Side-chain replacements in a minibinder directed at a bacterial glutaredoxin family protein

Target, a bacterial glutaredoxin family protein (possibly a single domain): MPEVTVYTTSTCPWCSKLKSFLKEEGISFTEVNVGEDPEAARRMVKLTGQRSVPVTTIDEQIIIGYDPDGIRAALADVEAGES

Starting binder: DDRRTVYNLNFIFELQFGGIRDNLRFLERRARGSRRFRRRIEEKRRRLQEVRRRLIREFARARSLREMARIIRRFIRELTRIELELMEIADELD

Predicted structure:
Amino acid sequence: MPEVTVYTTSTCPWCSKLKSFLKEEGISFTEVNVGEDPEAARRMVKLTGQRSVPVTTIDEQIIIGYDPDGIRAALADVEAGES
Amino acid sequence: DDRRTVYNLNFIFELQFGGIRDNLRFLERRARGSRRFRRRIEEKRRRLQEVRRRLIREFARARSLREMARIIRRFIRELTRIELELMEIADELD
Repeated sequence: MPEVTVYTTSTCPWCSKLKSFLKEEGISFTEVNVGEDPEAARRMVKLTGQRSVPVTTIDEQIIIGYDPDGIRAALADVEAGES
Repeated sequence: DDRRTVYNLNFIFELQFGGIRDNLRFLERRARGSRRFRRRIEEKRRRLQEVRRRLIREFARARSLREMARIIRRFIRELTRIELELMEIADELD
């Protein structure tokens, strides 16, 4: 079962759009609001190399911005690897 | 304290600024076939760059850390407005 994390801020409309997509697709995810947690923001930058939101991680894969197709591809890759 | 607040707000600004830049790139690629959409997106890119320039200028004139925090919060709201306008463009391109 893949571990899906979404990094967001409260003021980011694209982050809201991404979360809606994940919910509509039935994808479970953990939200990390980096706007309220500066240490989480620093860890996100260290982990992903990105100074931007939204960013999605699916296990070890990193998806930058609002990218539904990238998320679907990453989930398919994880599923194939588990087989 | 006020120093940590300004540091954290500036970091949030940079995260949101970067996100808008990423979304601008995606929309520019989707709008390659339409001069009208390209012009609207270019206007948003110009506004984004002006927001950063204006922030730097207002920081240079700020007389306290509380004033700096107030300035950054205002510019974060402006970034949010730009994002909403980009989302309107994205919906029209769908």

Nothing was tested in the laboratory; all structures and effects on binding are computed predictions.

(1) The first replacement modeled was Met87Ile, and it appeared to enhance binding. Met87, in binder helix 3, lay against Pro13, Trp14 and Lys17 of the target, and isoleucine kept the same partners. The contacts alone therefore did not explain the gain, although a stiffer, branched side chain may lose less freedom on settling against the proline and indole rings. This variant became the template, the best design so far and the basis for further replacements.

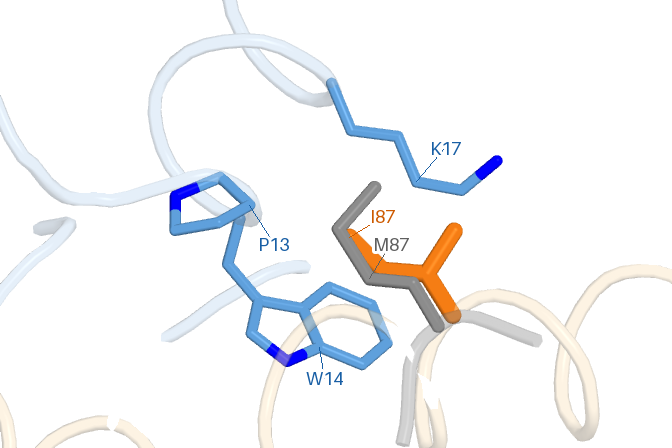
Met87Ile beside target Pro13, Trp14 and Lys17, with the old side chain in gray, the new one in orange and target residues in blue. The close-ups each come from a single predicted structure, whose polar contacts are dashed; only those that persist from model to model count as bonds in the text.

(2) The interaction between the target and the Asn23Trp variant was predicted to suffer severely. In the template, Asn23 of helix 1 touched target Trp14 and hydrogen-bonded to the backbone of target Tyr66. With tryptophan, the binder could not be placed reliably, so no new contacts could be assigned. The large ring may not have fitted the available space. Asn23 was retained.

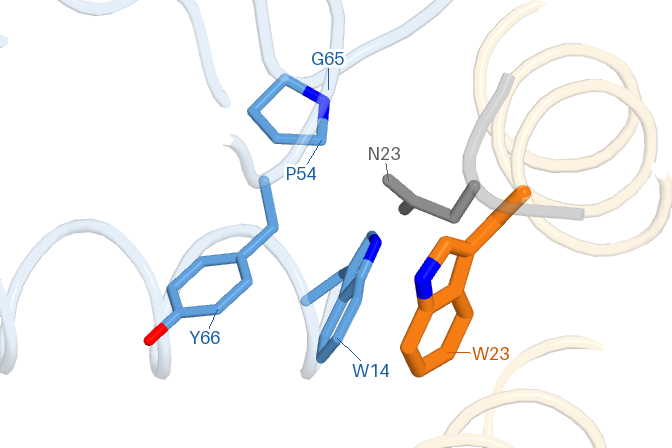
Asn23Trp with target Trp14, Pro54, Gly65 and Tyr66.

(3) Assuming the binder acquired Glu83Asn, the complex was expected to be about as stable as before. Both residues rested against target Pro13 and Trp14 from helix 3, and asparagine added a hydrogen bond to Trp14. Binder Phe26 also reached Trp14, but binder Gln16 and Thr80 lost packing against target Thr11 and Pro13, respectively. Gains and losses may have canceled, and a negative charge at position 83 seemed dispensable. The template was unchanged.

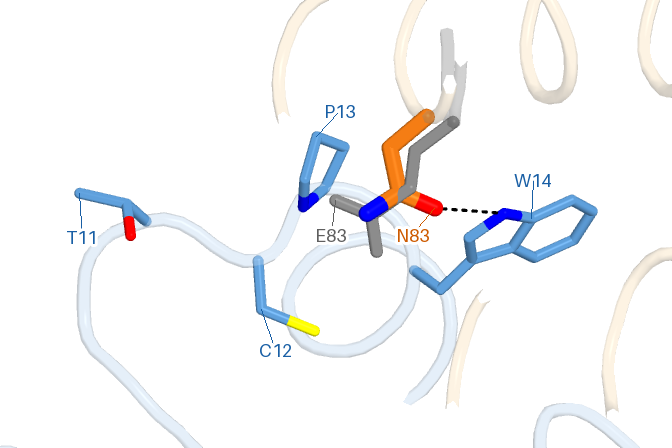
Glu83Asn with target Thr11, Cys12, Pro13 and Trp14.

(4) Leu15Met, when modeled, appeared to leave binding essentially unaffected. Leu15 of helix 1 nestled against target Arg51, Ser52 and Val53, with a backbone-to-backbone hydrogen bond to Val53. Methionine preserved these interactions and extended to target Val34 and Met44. The wider reach brought no evident benefit, perhaps because the longer chain was more costly to immobilize. Leucine was kept.

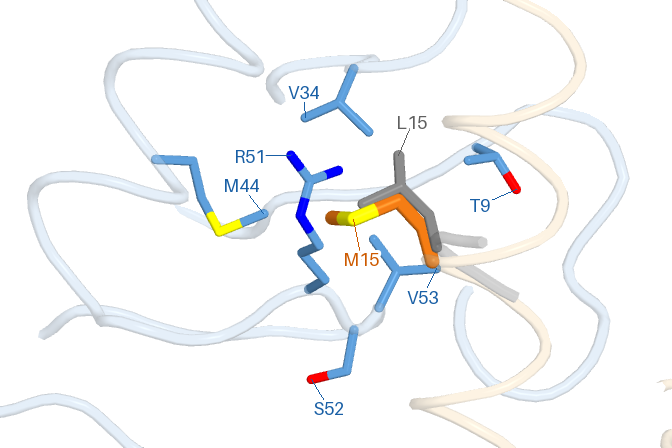
Leu15Met with target Val34, Met44, Arg51, Ser52 and Val53.

(5) The target's interaction with the Asn23Gln variant was predicted to benefit. Glutamine maintained the contact with target Trp14 and lay against target Tyr66, whereas asparagine had hydrogen-bonded to the Tyr66 backbone. That bond was absent here but appeared in later models containing Gln23. One extra methylene probably improved the reach between the aromatic residues without the bulk of tryptophan. Gln23 entered the template.

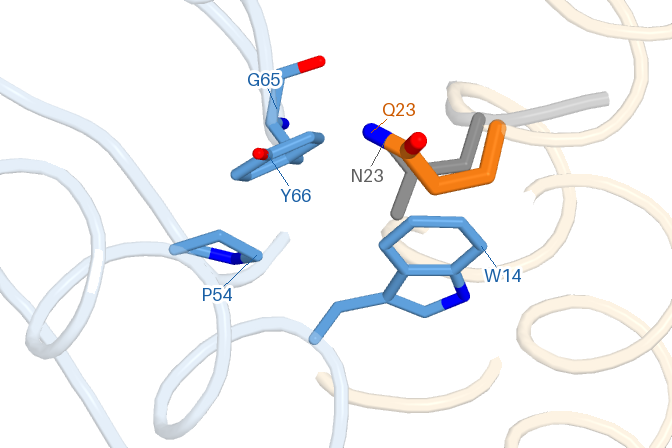
Asn23Gln with target Trp14, Pro54, Gly65 and Tyr66.

(6) With Leu86Met in the binder, the complex was predicted to be more stable. This helix 3 position contacted only target Trp14, both before and after the replacement. No new partner accounted for the improvement, but the flexible chain and polarizable sulfur of methionine often suit an aromatic ring. Met86 was carried forward.

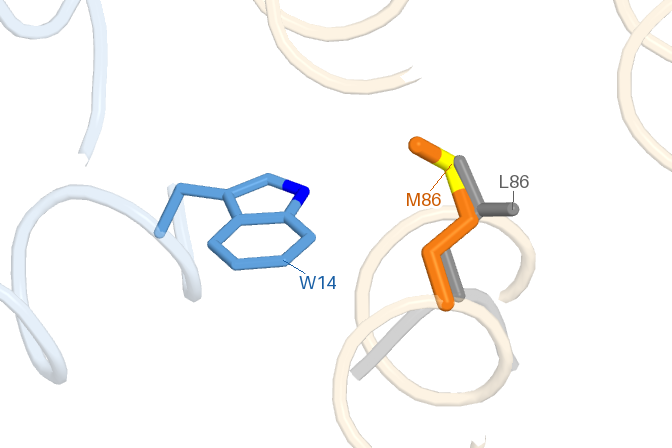
Leu86Met beside target Trp14.

(7) Phe11Met+Thr80Asn was modeled next and appeared to strengthen binding. In helix 1, Phe11 had touched target Ala41 and Arg51; methionine kept Ala41 and exchanged Arg51 for Gly35 and Pro38. In helix 3, Asn80 stayed against target Pro13 but lacked the hydrogen bond that threonine had made to the backbone of target Thr11. Binder Gln16 lost its hydrogen bonds and packing with Thr11, while binder Glu83 gained a bond to the Trp14 backbone. A flexible side chain may have suited the small residues around Pro38, but neither replacement was tested alone, so neither could be credited. Both joined the template.

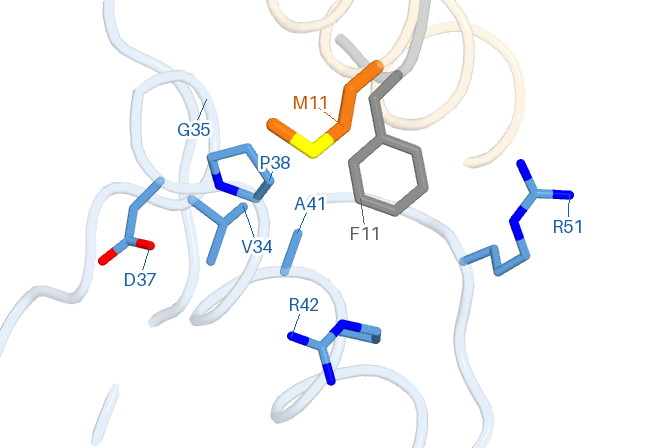
Phe11Met with target Gly35, Pro38, Ala41 and Arg51.

(8) The interaction between the target and the Asn8Leu variant was predicted to be largely unaffected. Asn8, early in helix 1, only grazed target Gly35 and Pro38, whereas leucine made firmer contact with target Glu36 and Pro38. A hydrophobic group may have had little to gain on this partly charged patch. The replacement was not adopted.

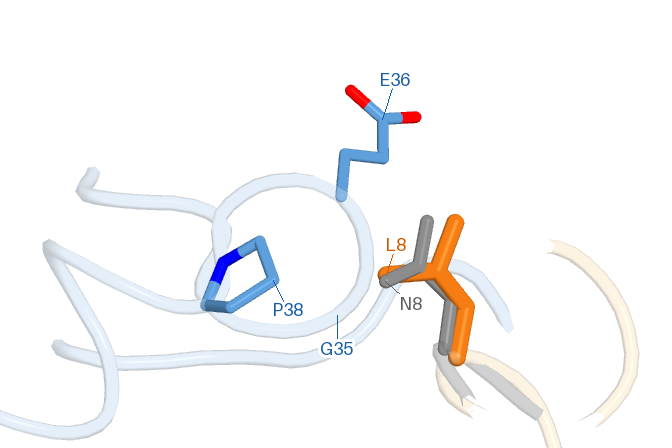
Asn8Leu with target Gly35, Glu36 and Pro38.

(9) A binder carrying Ile12Val was expected to form a complex of similar stability. Both side chains sat against target Thr9 and Gly35 from helix 1, suggesting that the additional carbon of isoleucine contributed little. Ile12 remained in the template.

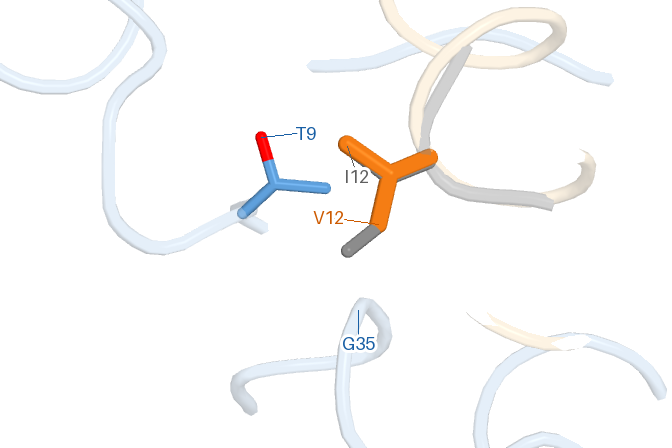
Ile12Val with target Thr9 and Gly35.

(10) The double reversion Gln23Asn+Met86Leu appeared, in the model, to impair binding greatly. Asn23 retained the contact with target Trp14 and the hydrogen bond to the Tyr66 backbone, but lost the packing of glutamine against target Gly65 and Tyr66. Leu86 still touched Trp14. Binder Glu83 lost its bond to the Trp14 backbone, and binder Gln16 regained one to target Thr11. The loss could not be apportioned, but it agreed with the separate gains in variants 5 and 6 and suggested that close fit around Trp14 and Tyr66 mattered. Gln23 and Met86 were retained.

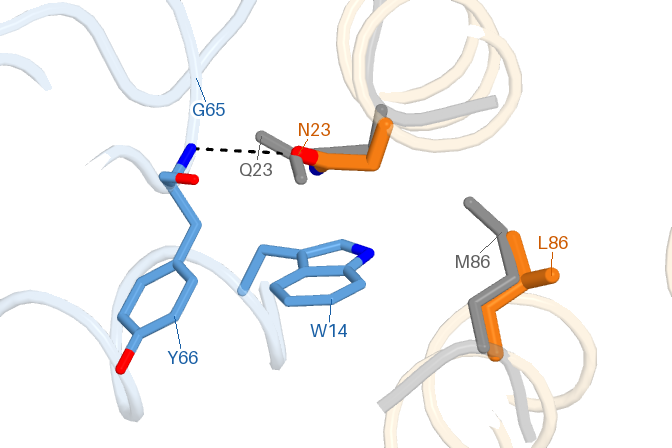
Gln23Asn+Met86Leu with target Trp14, Gly65 and Tyr66.

(11) The target's interaction with the Leu84Ala+Ile87Leu variant was predicted to weaken sharply. Leu84 of helix 3 had covered target Pro13, whereas alanine made no consistent contact. Leu87 had the same partners as isoleucine: target Pro13, Trp14 and Lys17. Elsewhere, binder Gln23 lost contact with target Gly65, binder Glu83 lost its bond to the Trp14 backbone, and binder Gln16 bonded to target Thr11. Uncovering the proline was a plausible cause, but the altered shape at position 87 could also have contributed. Neither replacement was kept.

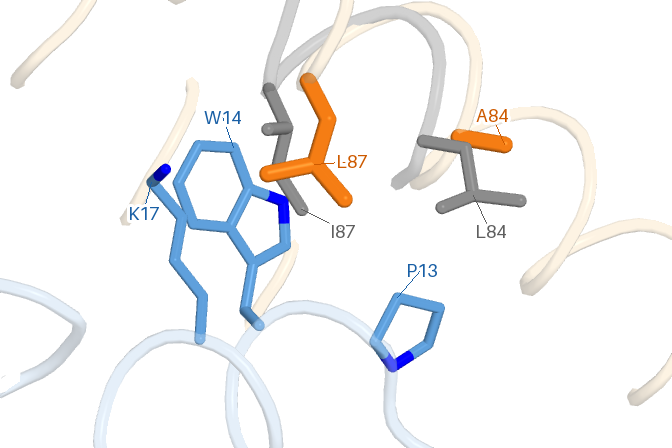
Leu84Ala+Ile87Leu with target Pro13, Trp14 and Lys17.

(12) Assuming the binder acquired Glu83Arg, the complex was expected to be far less stable. Glu83 had lain against target Pro13 and Trp14 and hydrogen-bonded to the Trp14 backbone; the arginine variant gave no dependable binding arrangement. These target residues lie at the start of a helix, where exposed backbone NH groups generally favor hydrogen-bond acceptors. Since neutral asparagine had been tolerated, the length or positive charge of arginine was a likelier cause than loss of the acid. Glu83 was retained.

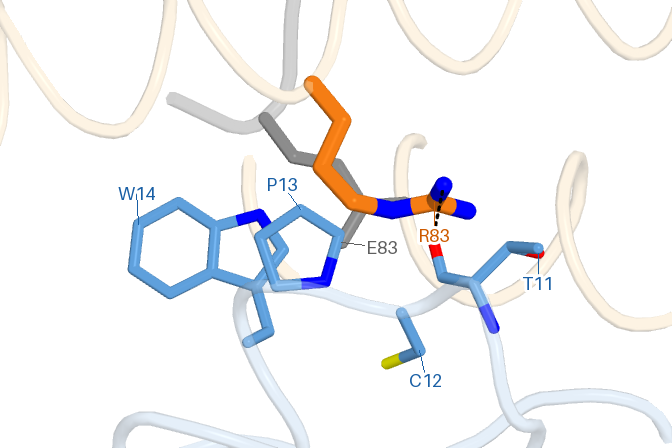
Glu83Arg with target Thr11, Cys12, Pro13 and Trp14.

(13) Modeling Glu14Met in binder helix 1 indicated little effect on binding. Glutamate and methionine each only brushed target Arg51. The glutamate was apparently too peripheral to profit from the opposite charge, and a hydrophobic chain found no further surface. The template was unchanged.

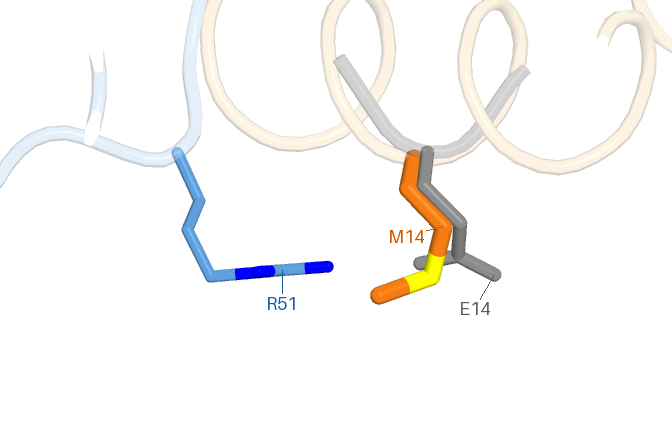
Glu14Met near target Arg51.

(14) The interaction between the target and the Glu14Gln variant was predicted to stay about the same. The amide, like the acid, made only marginal contact with target Arg51, and binder Gln23 lost its contact with target Gly65 without evident cost. Acidic, neutral polar and hydrophobic residues thus all seemed acceptable at binder position 14. Glutamate was kept.

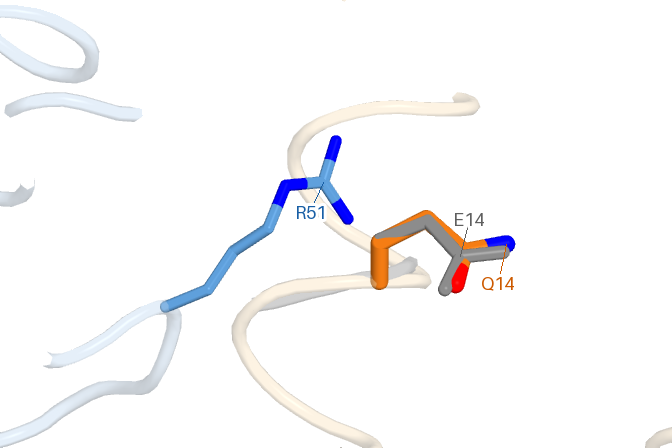
Glu14Gln near target Arg51.

(15) With Tyr7Lys+Ala90Leu, the complex was expected to be roughly as stable as that of the template. Tyr7 of helix 1 had rested on target Pro38, whereas lysine found no lasting partner. In helix 3, Ala90 had scarcely reached target Trp14, whereas leucine engaged both Trp14 and Tyr66. Binder Gln23 again lost target Gly65. A gain at position 90 may have offset a loss at position 7, or both may have been neutral. Neither was adopted.

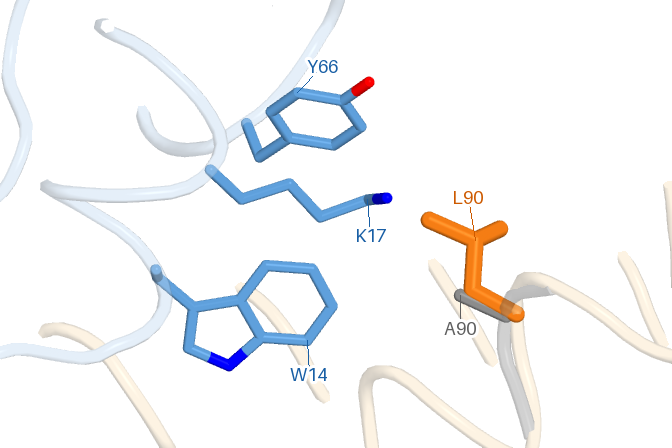
Ala90Leu with target Trp14, Lys17 and Tyr66.

(16) The combination Asn8Gln+Asp22Asn+Ala90Phe was modeled and appeared to enhance binding. Gln8 settled against target Pro38, which asparagine had only skimmed. In helix 1, Asn22 preserved the hydrogen bond of aspartate to target Ser52 and its contact with Ile64, and added a bond to target Gln50; an amide can donate hydrogen bonds as well as accept them. Phe90 lay against target Trp14, Lys17 and Tyr66, a largely aromatic surface that alanine had left mostly uncovered. The backbone of binder Gly19 gained a bond to Ser52, while binder Gln23 lost Gly65. Any of the replacements could have contributed, and all were carried forward.

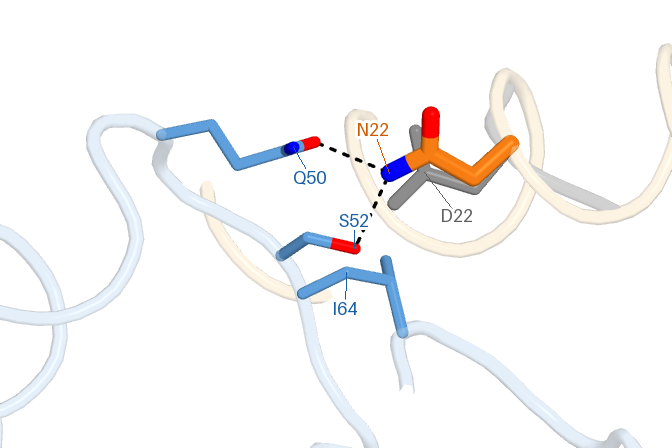
Asp22Asn with target Gln50, Ser52 and Ile64.

Variant 16 was the best design overall, with a confidently modeled interface and far better predicted binding than the starting binder. It carried Asn8Gln+Phe11Met+Asp22Asn+Asn23Gln+Thr80Asn+Leu86Met+Met87Ile+Ala90Phe.

Final binder: DDRRTVYQLNMIFELQFGGIRNQLRFLERRARGSRRFRRRIEEKRRRLQEVRRRLIREFARARSLREMARIIRRFIRELNRIELEMIEIFDELD

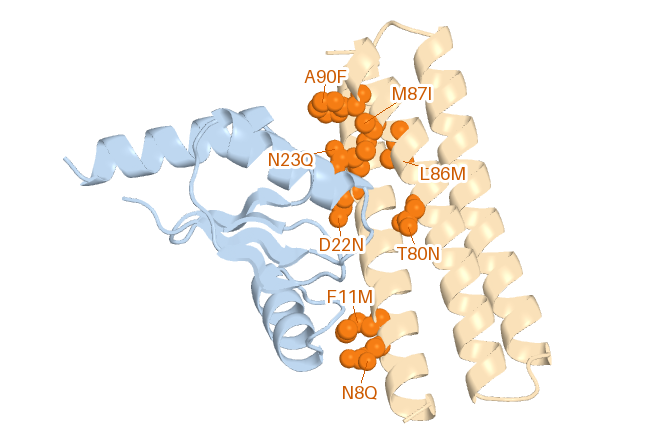
The final complex, with the target in pale blue, the binder in pale orange and side chains differing from the start as orange spheres.

The predictions favored, above all, close nonpolar coverage of target Pro13, Trp14 and Tyr66. Binder Ile87, Met86 and the medium-length amide of Gln23 had the most direct support, each having improved predicted binding alone. Leu84 against Pro13 and the aromatic Phe90 completed this patch, although both were assessed only in combinations. Position 83 accepted glutamate or asparagine, both able to hydrogen-bond with Trp14. Nearby, binder Asp91, which was never varied, formed a salt bridge with target Lys17.

Along helix 1, the favored design placed leucine at position 15, where methionine served equally, with a backbone bond to target Val53. Binder Asn22 and Gly19 supplied hydrogen bonds in the target's Gln50–Ser52 loop, and binder Tyr7, Gln8 and Met11 surrounded target Pro38. Binder positions 8, 12 and 14 tolerated the single replacements tried, and extra hydrophobic contact at 8 or 15 brought no clear predicted gain. The predictions argued against tryptophan at 23, arginine at 83, reverting 23 and 86 together, and pairing alanine at 84 with leucine at 87.